Q: The target is a ribonuclease P protein component from Oceanospirillaceae, with this sequence: MSGYSYPKQLRLLTGRDYNQVFSHSQFKVSGPLGVFIATPNSLSHPRLGFVIAKKKVKLAVDRNRIKRVMRDNYRLNQHKLPSVDIVFIARPGLGTKENLAITKFCNYAWHKLSEQHKKALKSDKHD

The starting minibinder is: SQEERDRRALREFRRLVREASKRGFPPEVIELMKRYAAGNAEMARFYSGLLEFIQNGFAPLLDKDDSLEIIRKLKNGADDD

Structure prediction before any mutation:
């Protein structure tokens, strides 16, 4: 299914890419499974990256499953997102969650990030 | 000039490191950042961003293990993604 691959342009690839999000984070969605942080980018599409510490999700198979599930959901829903760079930071317990729970959290997060971005655009000239 | 910007980045990184140390940020993480920056302005800018991220209210959400993984991402990028 080459048309559903996770192309490089949709990923945070370098330390510089991650640094932009950490240095300029404007948006946050926090939940029991993890935290999404994001910052506007200058591209025409969002990008996604991960911070999944081994101590938070012990098994490599689970870390890889989580990334795959989230990438697939993100790719299919990217039209709902503004042009932001996003980093997901895992919380303990994520490795035990079913794929449906992970995608439900992703869907919630995409919605909340879009709302925060819209609110920020309307508020930039306030005060 | 690039030289002036680089010196400023190194000063800012040292300032942020001192602030993080006073606030009790894990010494293992701080020492690793200092070692990796090693007078390199690009790396100092990267780790300054991480320190500001943690200090701007994400510290309750992050522990030492998260911080170490973030440091790895800043150094290596998405090699395993």
């Amino acid at each position: 299914m080459s048309g559903y691959s996770y192309p490089k342009q949709l990923r945070l690839l370098t330390g510089r890419d991650y640094n932009q999000v950490f240095s300029h984070s404007q948006f946050k969605v926090s939940g029991p499974l993890g935290v999404f942080i994001a910052t506007p980018n200058s591209l025409s599409h969002p990008r996604l990256g991960f911070v999944i510490a081994k101590k938070k999700v012990k098994l490599a198979v689970d870390r890889n499953r989580i990334k795959r599930v989230m990438r697939d959901n993100y790719r299919l829903n990217q039209h709902k997102l503004p042009s932001v760079d996003i980093v997901f930071i895992a919380r303990p317990g994520l490795g035990t969650k079913e794929n449906l729970a992970i995608t439900k959290f992703c869907n919630y997060a995409w919605h909340k990030l879009s709302e925060q971005h819209k609110k920020a655009l309307k508020s930039d000239k306030h005060d | 000039s690039q030289e002036e910007r680089d010196r400023r980045a190194l000063r800012e990184f040292r300032r942020l490191v001192r602030e993080a140390s006073k606030r009790g940020f894990p010494p293992e993480v701080i020492e690793l950042m200092k070692r990796y920056a090693a007078g390199n302005a690009e790396m100092a800018r990267f780790y300054s961003g991480l320190l500001e991220f943690i200090q701007n209210g994400f510290a309750p959400l992050l522990d030492k293990d998260d911080s170490l993984e973030i440091i790895r991402k800043l150094k290596n990028g998405a090699d395993d993604d």

A: All structures and binding outcomes here are predictions from computed models of the complex, not measurements.

Q: What happens with tryptophan in place of the binder's Phe53?

A: Predicted binding is reduced. Phe53, in the binder's third helix, lies against the target's Phe22 and Ile37. With tryptophan, the model cannot place the binder reliably, so the larger ring may not fit this hydrophobic patch. The starting design remains the template, the best so far and the basis for the next swap.

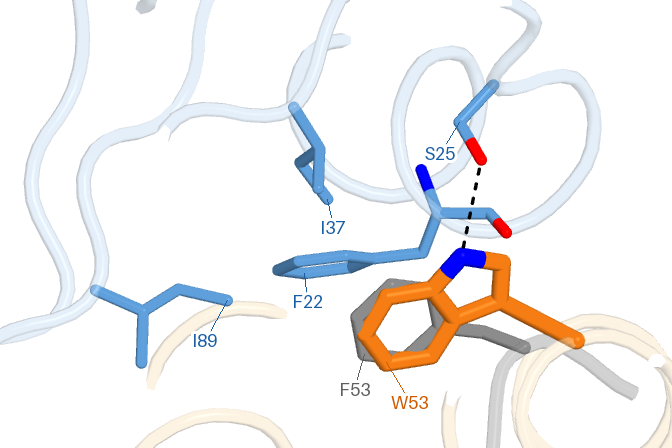
Tryptophan (orange) in place of Phe53 (gray), with the target's Phe22, Ser25, Ile37 and Ile89 in blue. The close-ups each come from a single predicted structure, whose polar contacts are dashed; the discussion ignores those that don't recur across predictions.

Q: How about leucine in place of Phe46, together with arginine in place of Asn56?

A: This design is a far better predicted binder and becomes the template. Both positions are in the third helix. Phe46 rests on the target's Arg16 and Asn19, while leucine keeps only Asn19. Asn56 has no lasting contact, but the longer arginine hydrogen-bonds to the target's Ser25 and the backbone of its Phe22 and Ser23. Those bonds plausibly help, though this design cannot separate the two swaps.

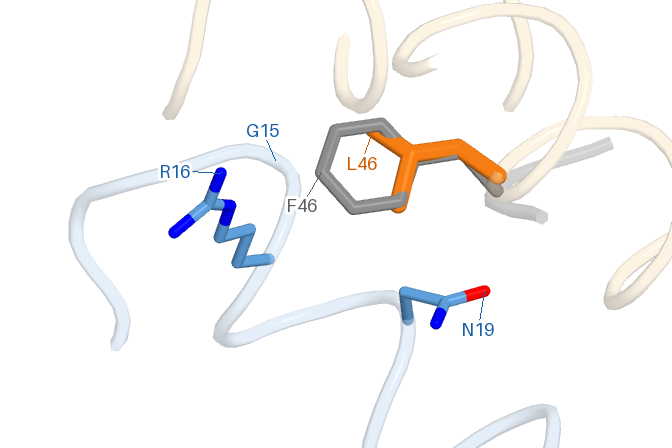
Leucine in place of Phe46, with the target's Gly15, Arg16 and Asn19.

Q: And proline in place of Asp79?

A: Predicted binding is improved, so the proline is carried forward. In the binder's tail, Asp79 makes no consistent contact, and proline only grazes the target's Leu13. Its neighbors shift, however. The binder's Asp81 gains a hydrogen bond to the target's Tyr18 and contact with Phe50, and the binder's Lys73 reaches the target's Val51, while the binder's Ala78 stops packing against Leu13. Proline restricts the backbone and may hold the tail in a useful shape.

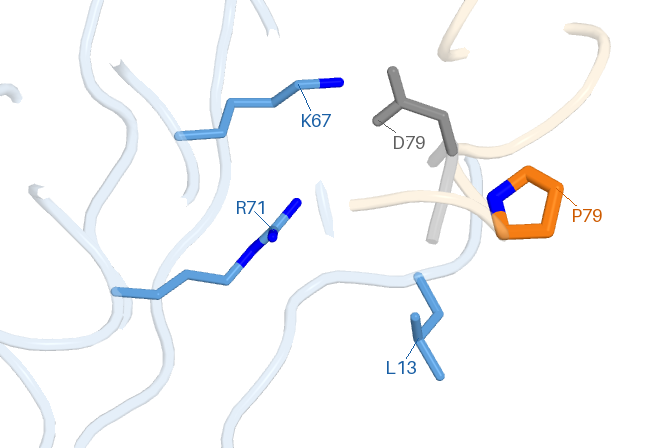
Proline in place of Asp79, with the target's Leu13, Lys67 and Arg71.

Q: What does phenylalanine do in place of Leu62?

A: It is expected to hurt, and leucine stays. Either side chain, in the loop between the binder's third and fourth helices, sits against the target's Ile89. The contacts alone do not explain the decline.

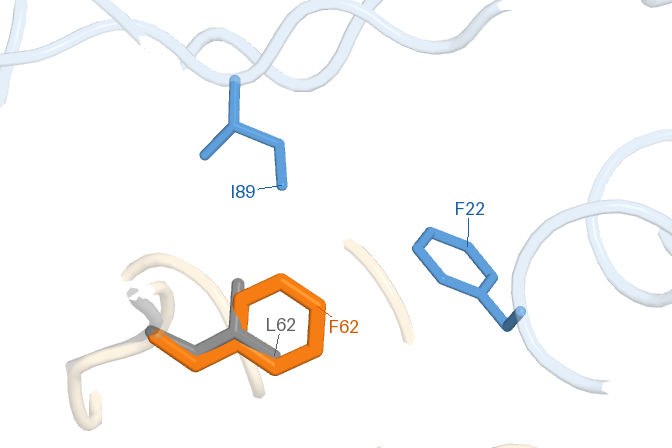
Phenylalanine in place of Leu62, with the target's Phe22 and Ile89.

Q: In the same loop, what about serine in place of Pro60?

A: Predicted binding is essentially unchanged. Neither residue holds a contact with the target, and the loop apparently manages without proline's rigidity. The template keeps Pro60.

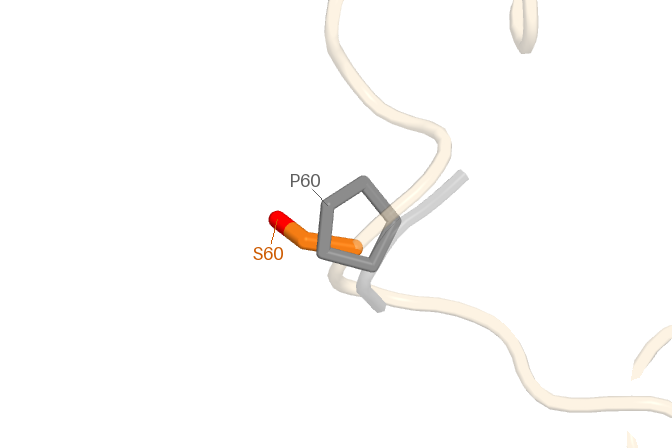
Serine in place of Pro60, with no target residue near enough to show.

Q: Suppose phenylalanine goes in place of Asp66, and lysine in place of Ala78?

A: The pair is predicted to be strongly deleterious and is dropped. Asp66, in the fourth helix, forms a salt bridge with the target's Lys56 and touches Ile89. Ala78, in the tail, makes a backbone hydrogen bond with the target's Leu13 and nestles against Tyr18. The variant has no dependable modeled position. Losing the salt bridge or crowding the small alanine's site could each be responsible.

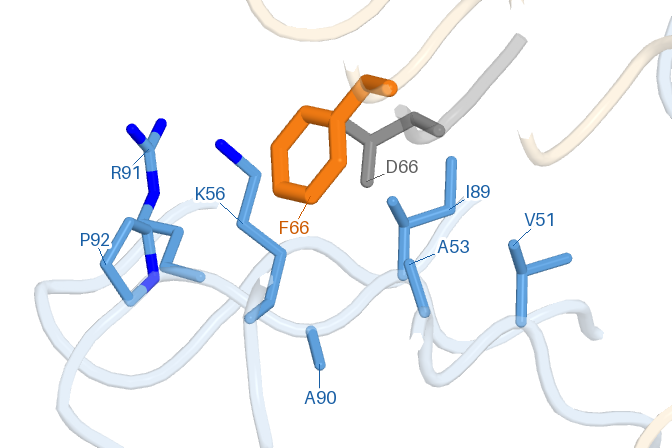
Phenylalanine in place of Asp66, with nearby target residues including Val51, Lys56, Ile89 and Arg91.

Q: How does histidine fare in place of Asp80?

A: It gives a poorer predicted binder, so the aspartate remains. This tail residue only brushes the target's Arg71, and histidine brushes Arg11 instead. Such faint contacts explain little, although a negative charge may suit these basic surroundings.

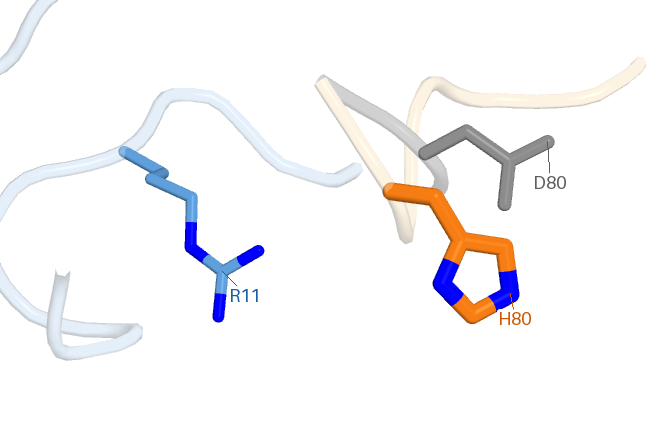
Histidine in place of Asp80, with the target's Arg11.

Q: What about tyrosine in place of the binder's Arg56?

A: Predicted binding is reduced, and arginine is retained. Its hydrogen bonds to the target's Phe22, Ser23 and Ser25 disappear, and tyrosine finds no stable partner. The binder's Phe58 picks up contact with Ser25, apparently too little to compensate. Arginine's reach and multiple hydrogen-bond donors seem to matter here.

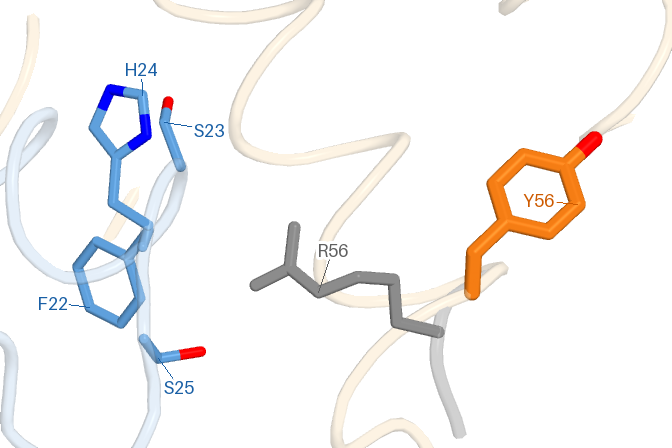
Tyrosine in place of Arg56, with the target's Phe22, Ser23, His24 and Ser25.

Q: And tyrosine in place of Phe53, combined with alanine in place of Asp81?

A: Predicted binding is greatly reduced, and neither swap is kept. Tyrosine preserves Phe53's contacts with the target's Phe22 and Ile37 but not Ser25. At the tail's end, alanine gives up everything Asp81 does with the target: a salt bridge with Lys67, hydrogen bonds with Tyr18 and Arg71, and packing against Phe50.

Elsewhere, the binder's Arg56 loses its bond to the target's Ser25 and its Ala78 leaves the target's Tyr18, while its Glu69 gains the target's Ile52. The detached tail end is a likely cause, but the tyrosine may contribute.

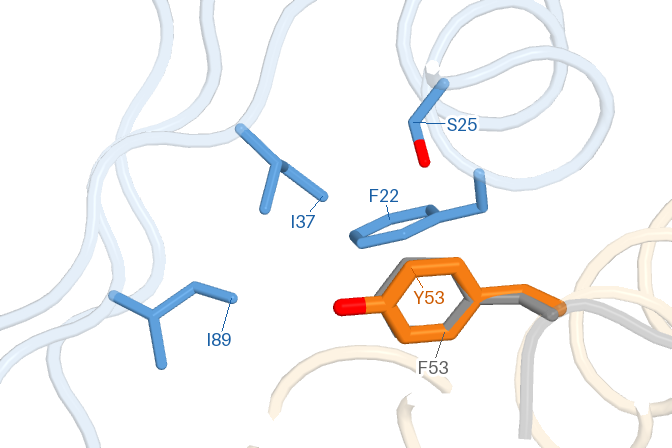
Tyrosine in place of Phe53, with the target's Phe22, Ser25, Ile37 and Ile89.

Q: What follows from tyrosine in place of Phe58 and methionine in place of Glu69?

A: Together they are expected to hurt badly, so the template stands. Phe58, in the loop after the third helix, leans on the target's Lys28. Glu69, in the fourth helix, lies along the target's Val51 and Ala53. The variant's placement is too uncertain to give new contacts, and this design alone cannot show which swap is at fault.

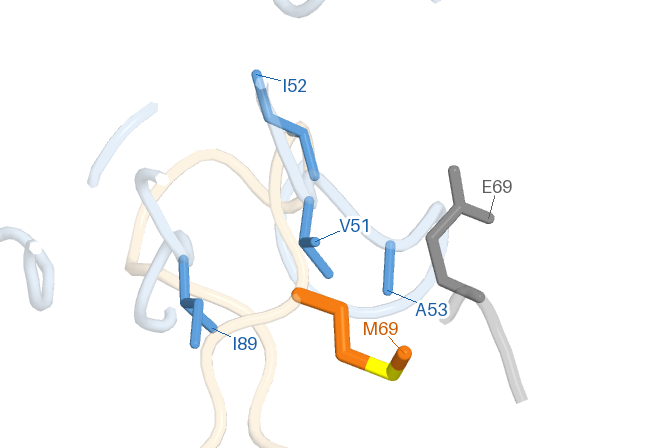
Methionine in place of Glu69, overlaid on the template's pose, with the target's Val51, Ile52, Ala53 and Ile89.

Q: What about phenylalanine alone in place of Glu69?

A: That makes a much poorer predicted binder, and glutamate stays. The ring keeps the target's Val51 and Ala53 and adds Ile52. Yet the binder's Phe53, Lys73 and Leu74 lose touch with the target's Ser25, Val51 and Tyr18, respectively. Both designs with a hydrophobic residue here fare badly, suggesting that glutamate's charge or fit suits this lysine-rich part of the target.

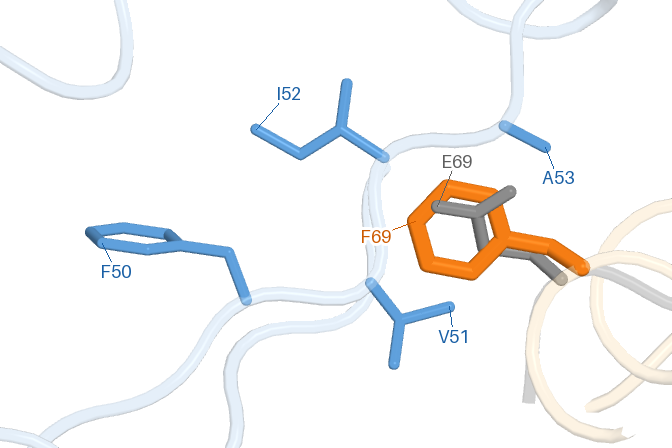
Phenylalanine in place of Glu69, with the target's Phe50, Val51, Ile52 and Ala53.

Q: And serine in place of Asp63?

A: The swap is predicted to be neutral and is not adopted. This loop aspartate forms a salt bridge with the target's Lys56, and serine hydrogen-bonds to the same lysine. A polar partner seems sufficient, perhaps because the binder's Asp66 still supplies a negative charge.

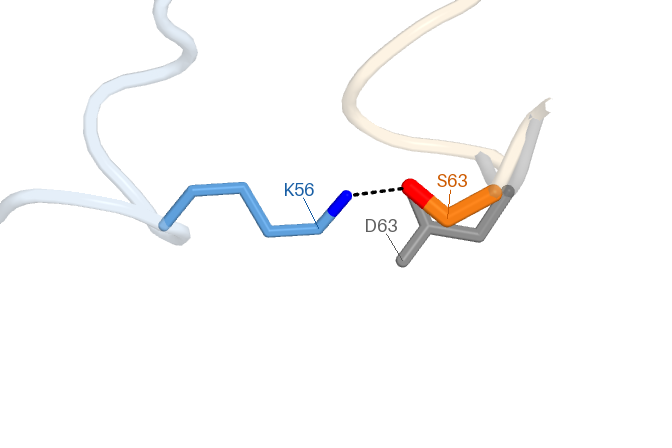
Serine in place of Asp63, with the target's Lys56.

Q: How about leucine in place of Met43, with tyrosine in place of Phe58?

A: The combination is expected to help and becomes the template. Position 43, in the third helix, has no sustained target contact with either residue. Where Phe58 rests on the target's Lys28, tyrosine only skims Lys28 and Ser25. The binder's Leu46 gains the target's Gly15, while its Lys73 loses the target's Val51.

These shifts do not clearly explain the gain, and neither swap can be credited alone. Tyr58 is tolerated here, though, which points toward Met69 as the trouble in the earlier pairing.

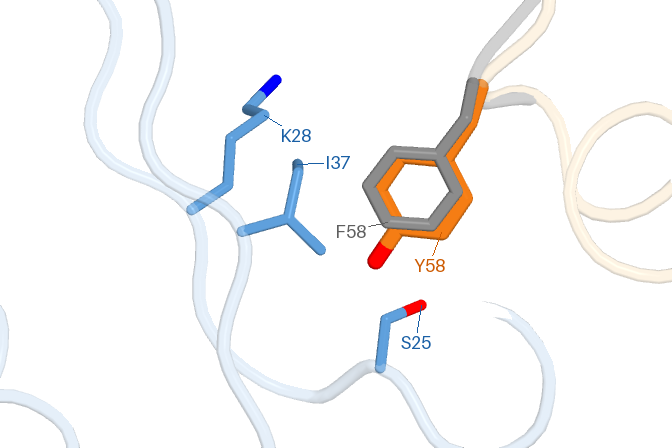
Tyrosine in place of Phe58, with the target's Ser25, Lys28 and Ile37.

Q: What happens with tyrosine in place of Leu74 and glutamate in place of Asp80?

A: Predicted binding is sharply reduced, and both are discarded. Leu74, in the fourth helix, fits against the target's Gly15, Tyr18 and Asn19. Tyrosine keeps these, adds Phe22 and hydrogen-bonds to Asn19, and the binder's Leu62 also reaches Phe22. Either acid at position 80 just brushes the target's Lys67 and Arg71. The contacts do not account for the loss, and added contacts evidently need not mean a better design.

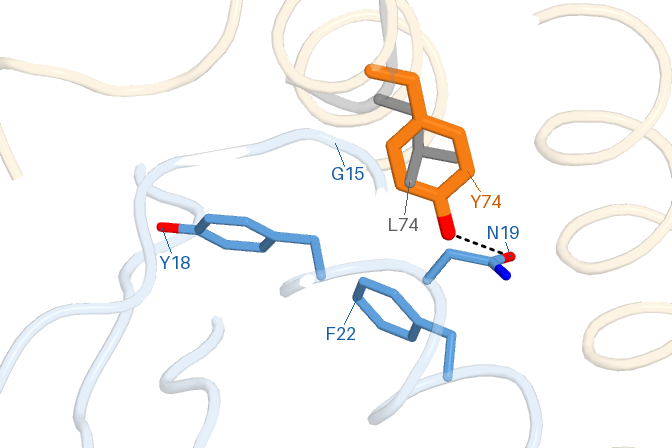
Tyrosine in place of Leu74, with the target's Gly15, Tyr18, Asn19 and Phe22.

Q: What about aspartate in place of Lys73?

A: It is predicted to be highly deleterious, so lysine remains. From the fourth helix, Lys73 stretches along the target's Tyr18 and hydrogen-bonds to the backbone of Phe50. With aspartate, no trustworthy binding arrangement emerges. A short acid probably can neither cover the ring nor donate that bond.

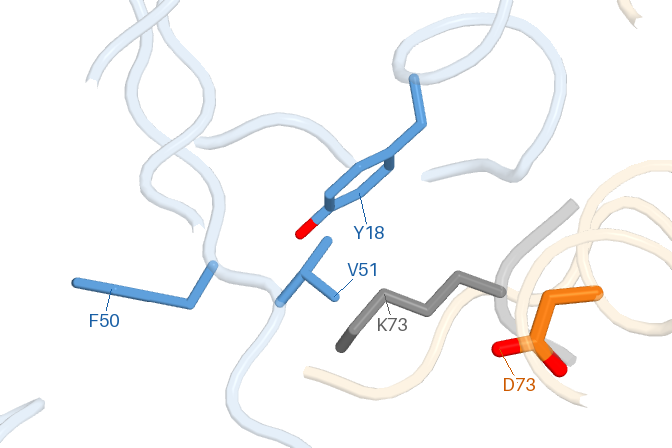
Aspartate in place of Lys73, with the target's Tyr18, Phe50 and Val51.

Q: And glutamate in place of the binder's Arg56?

A: This is a poorer predicted binder, and the template is unaltered. Arginine's bonds to the target's Phe22, Ser23 and Ser25 vanish with no replacement. The binder's Leu46 also loses the target's Gly15 and Arg16, and its Asp81 loses the bond to the target's Tyr18. As with tyrosine, the likely problem is the absence of a long donor able to reach the target's backbone oxygens.

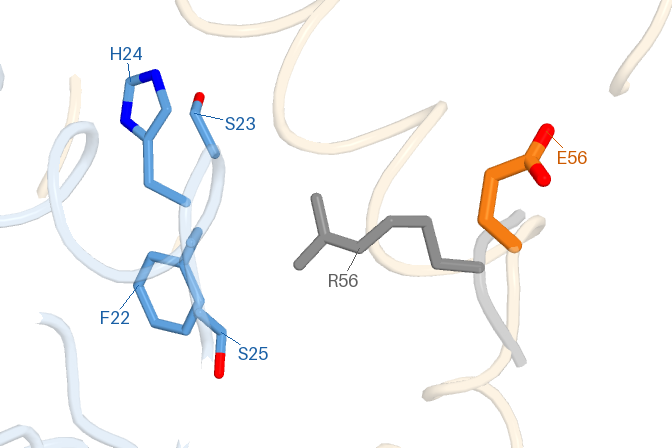
Glutamate in place of Arg56, with the target's Phe22, Ser23, His24 and Ser25.

Q: Which design is best overall?

A: The one carrying Leu43, Leu46, Arg56, Tyr58 and Pro79, a far better predicted binder than the start, with a confidently modeled interface. Its sequence is: SQEERDRRALREFRRLVREASKRGFPPEVIELMKRYAAGNAELARLYSGLLEFIQRGYAPLLDKDDSLEIIRKLKNGAPDD

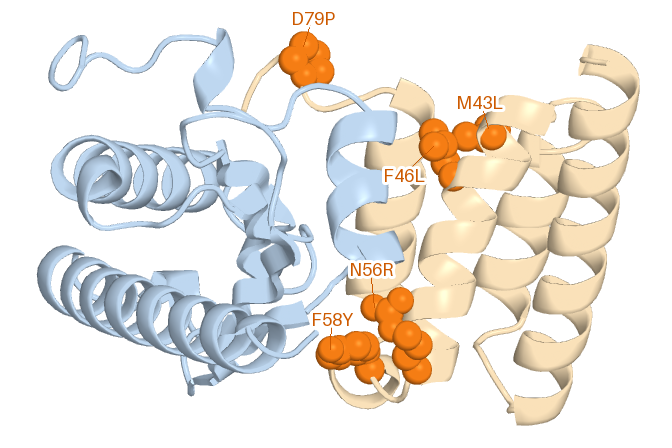
The final complex, with the target pale blue, the binder pale orange and side chains that differ from the start as orange spheres.

Q: What does this target want from a binder?

A: The predictions favor a hydrophobic center of moderate bulk. The binder's Leu46 and Leu74 cover the target's helix around Gly15 and Asn19, the binder's Phe53 and Ile70 meet the target's Phe22, and the binder's Leu61 and Leu62 meet the target's Val35 and Ile89, respectively.

They also favor long, positively charged donors at binder positions 56 and 73 to reach the target's backbone. Acids at binder positions 66 and 81 pair with the target's Lys56 and Lys67, though neither is tested alone. Glutamate is preferred at 69 and proline at 79, while 60 and 63 each accept serine.

The swaps to avoid, by these predictions, are larger rings at binder positions 53 and 62, hydrophobic residues at 69, histidine at 80 and, less certainly, tyrosine at 74. Although the target is rich in basic residues, acids in place of the binder's Arg56 or Lys73 are expected to hurt.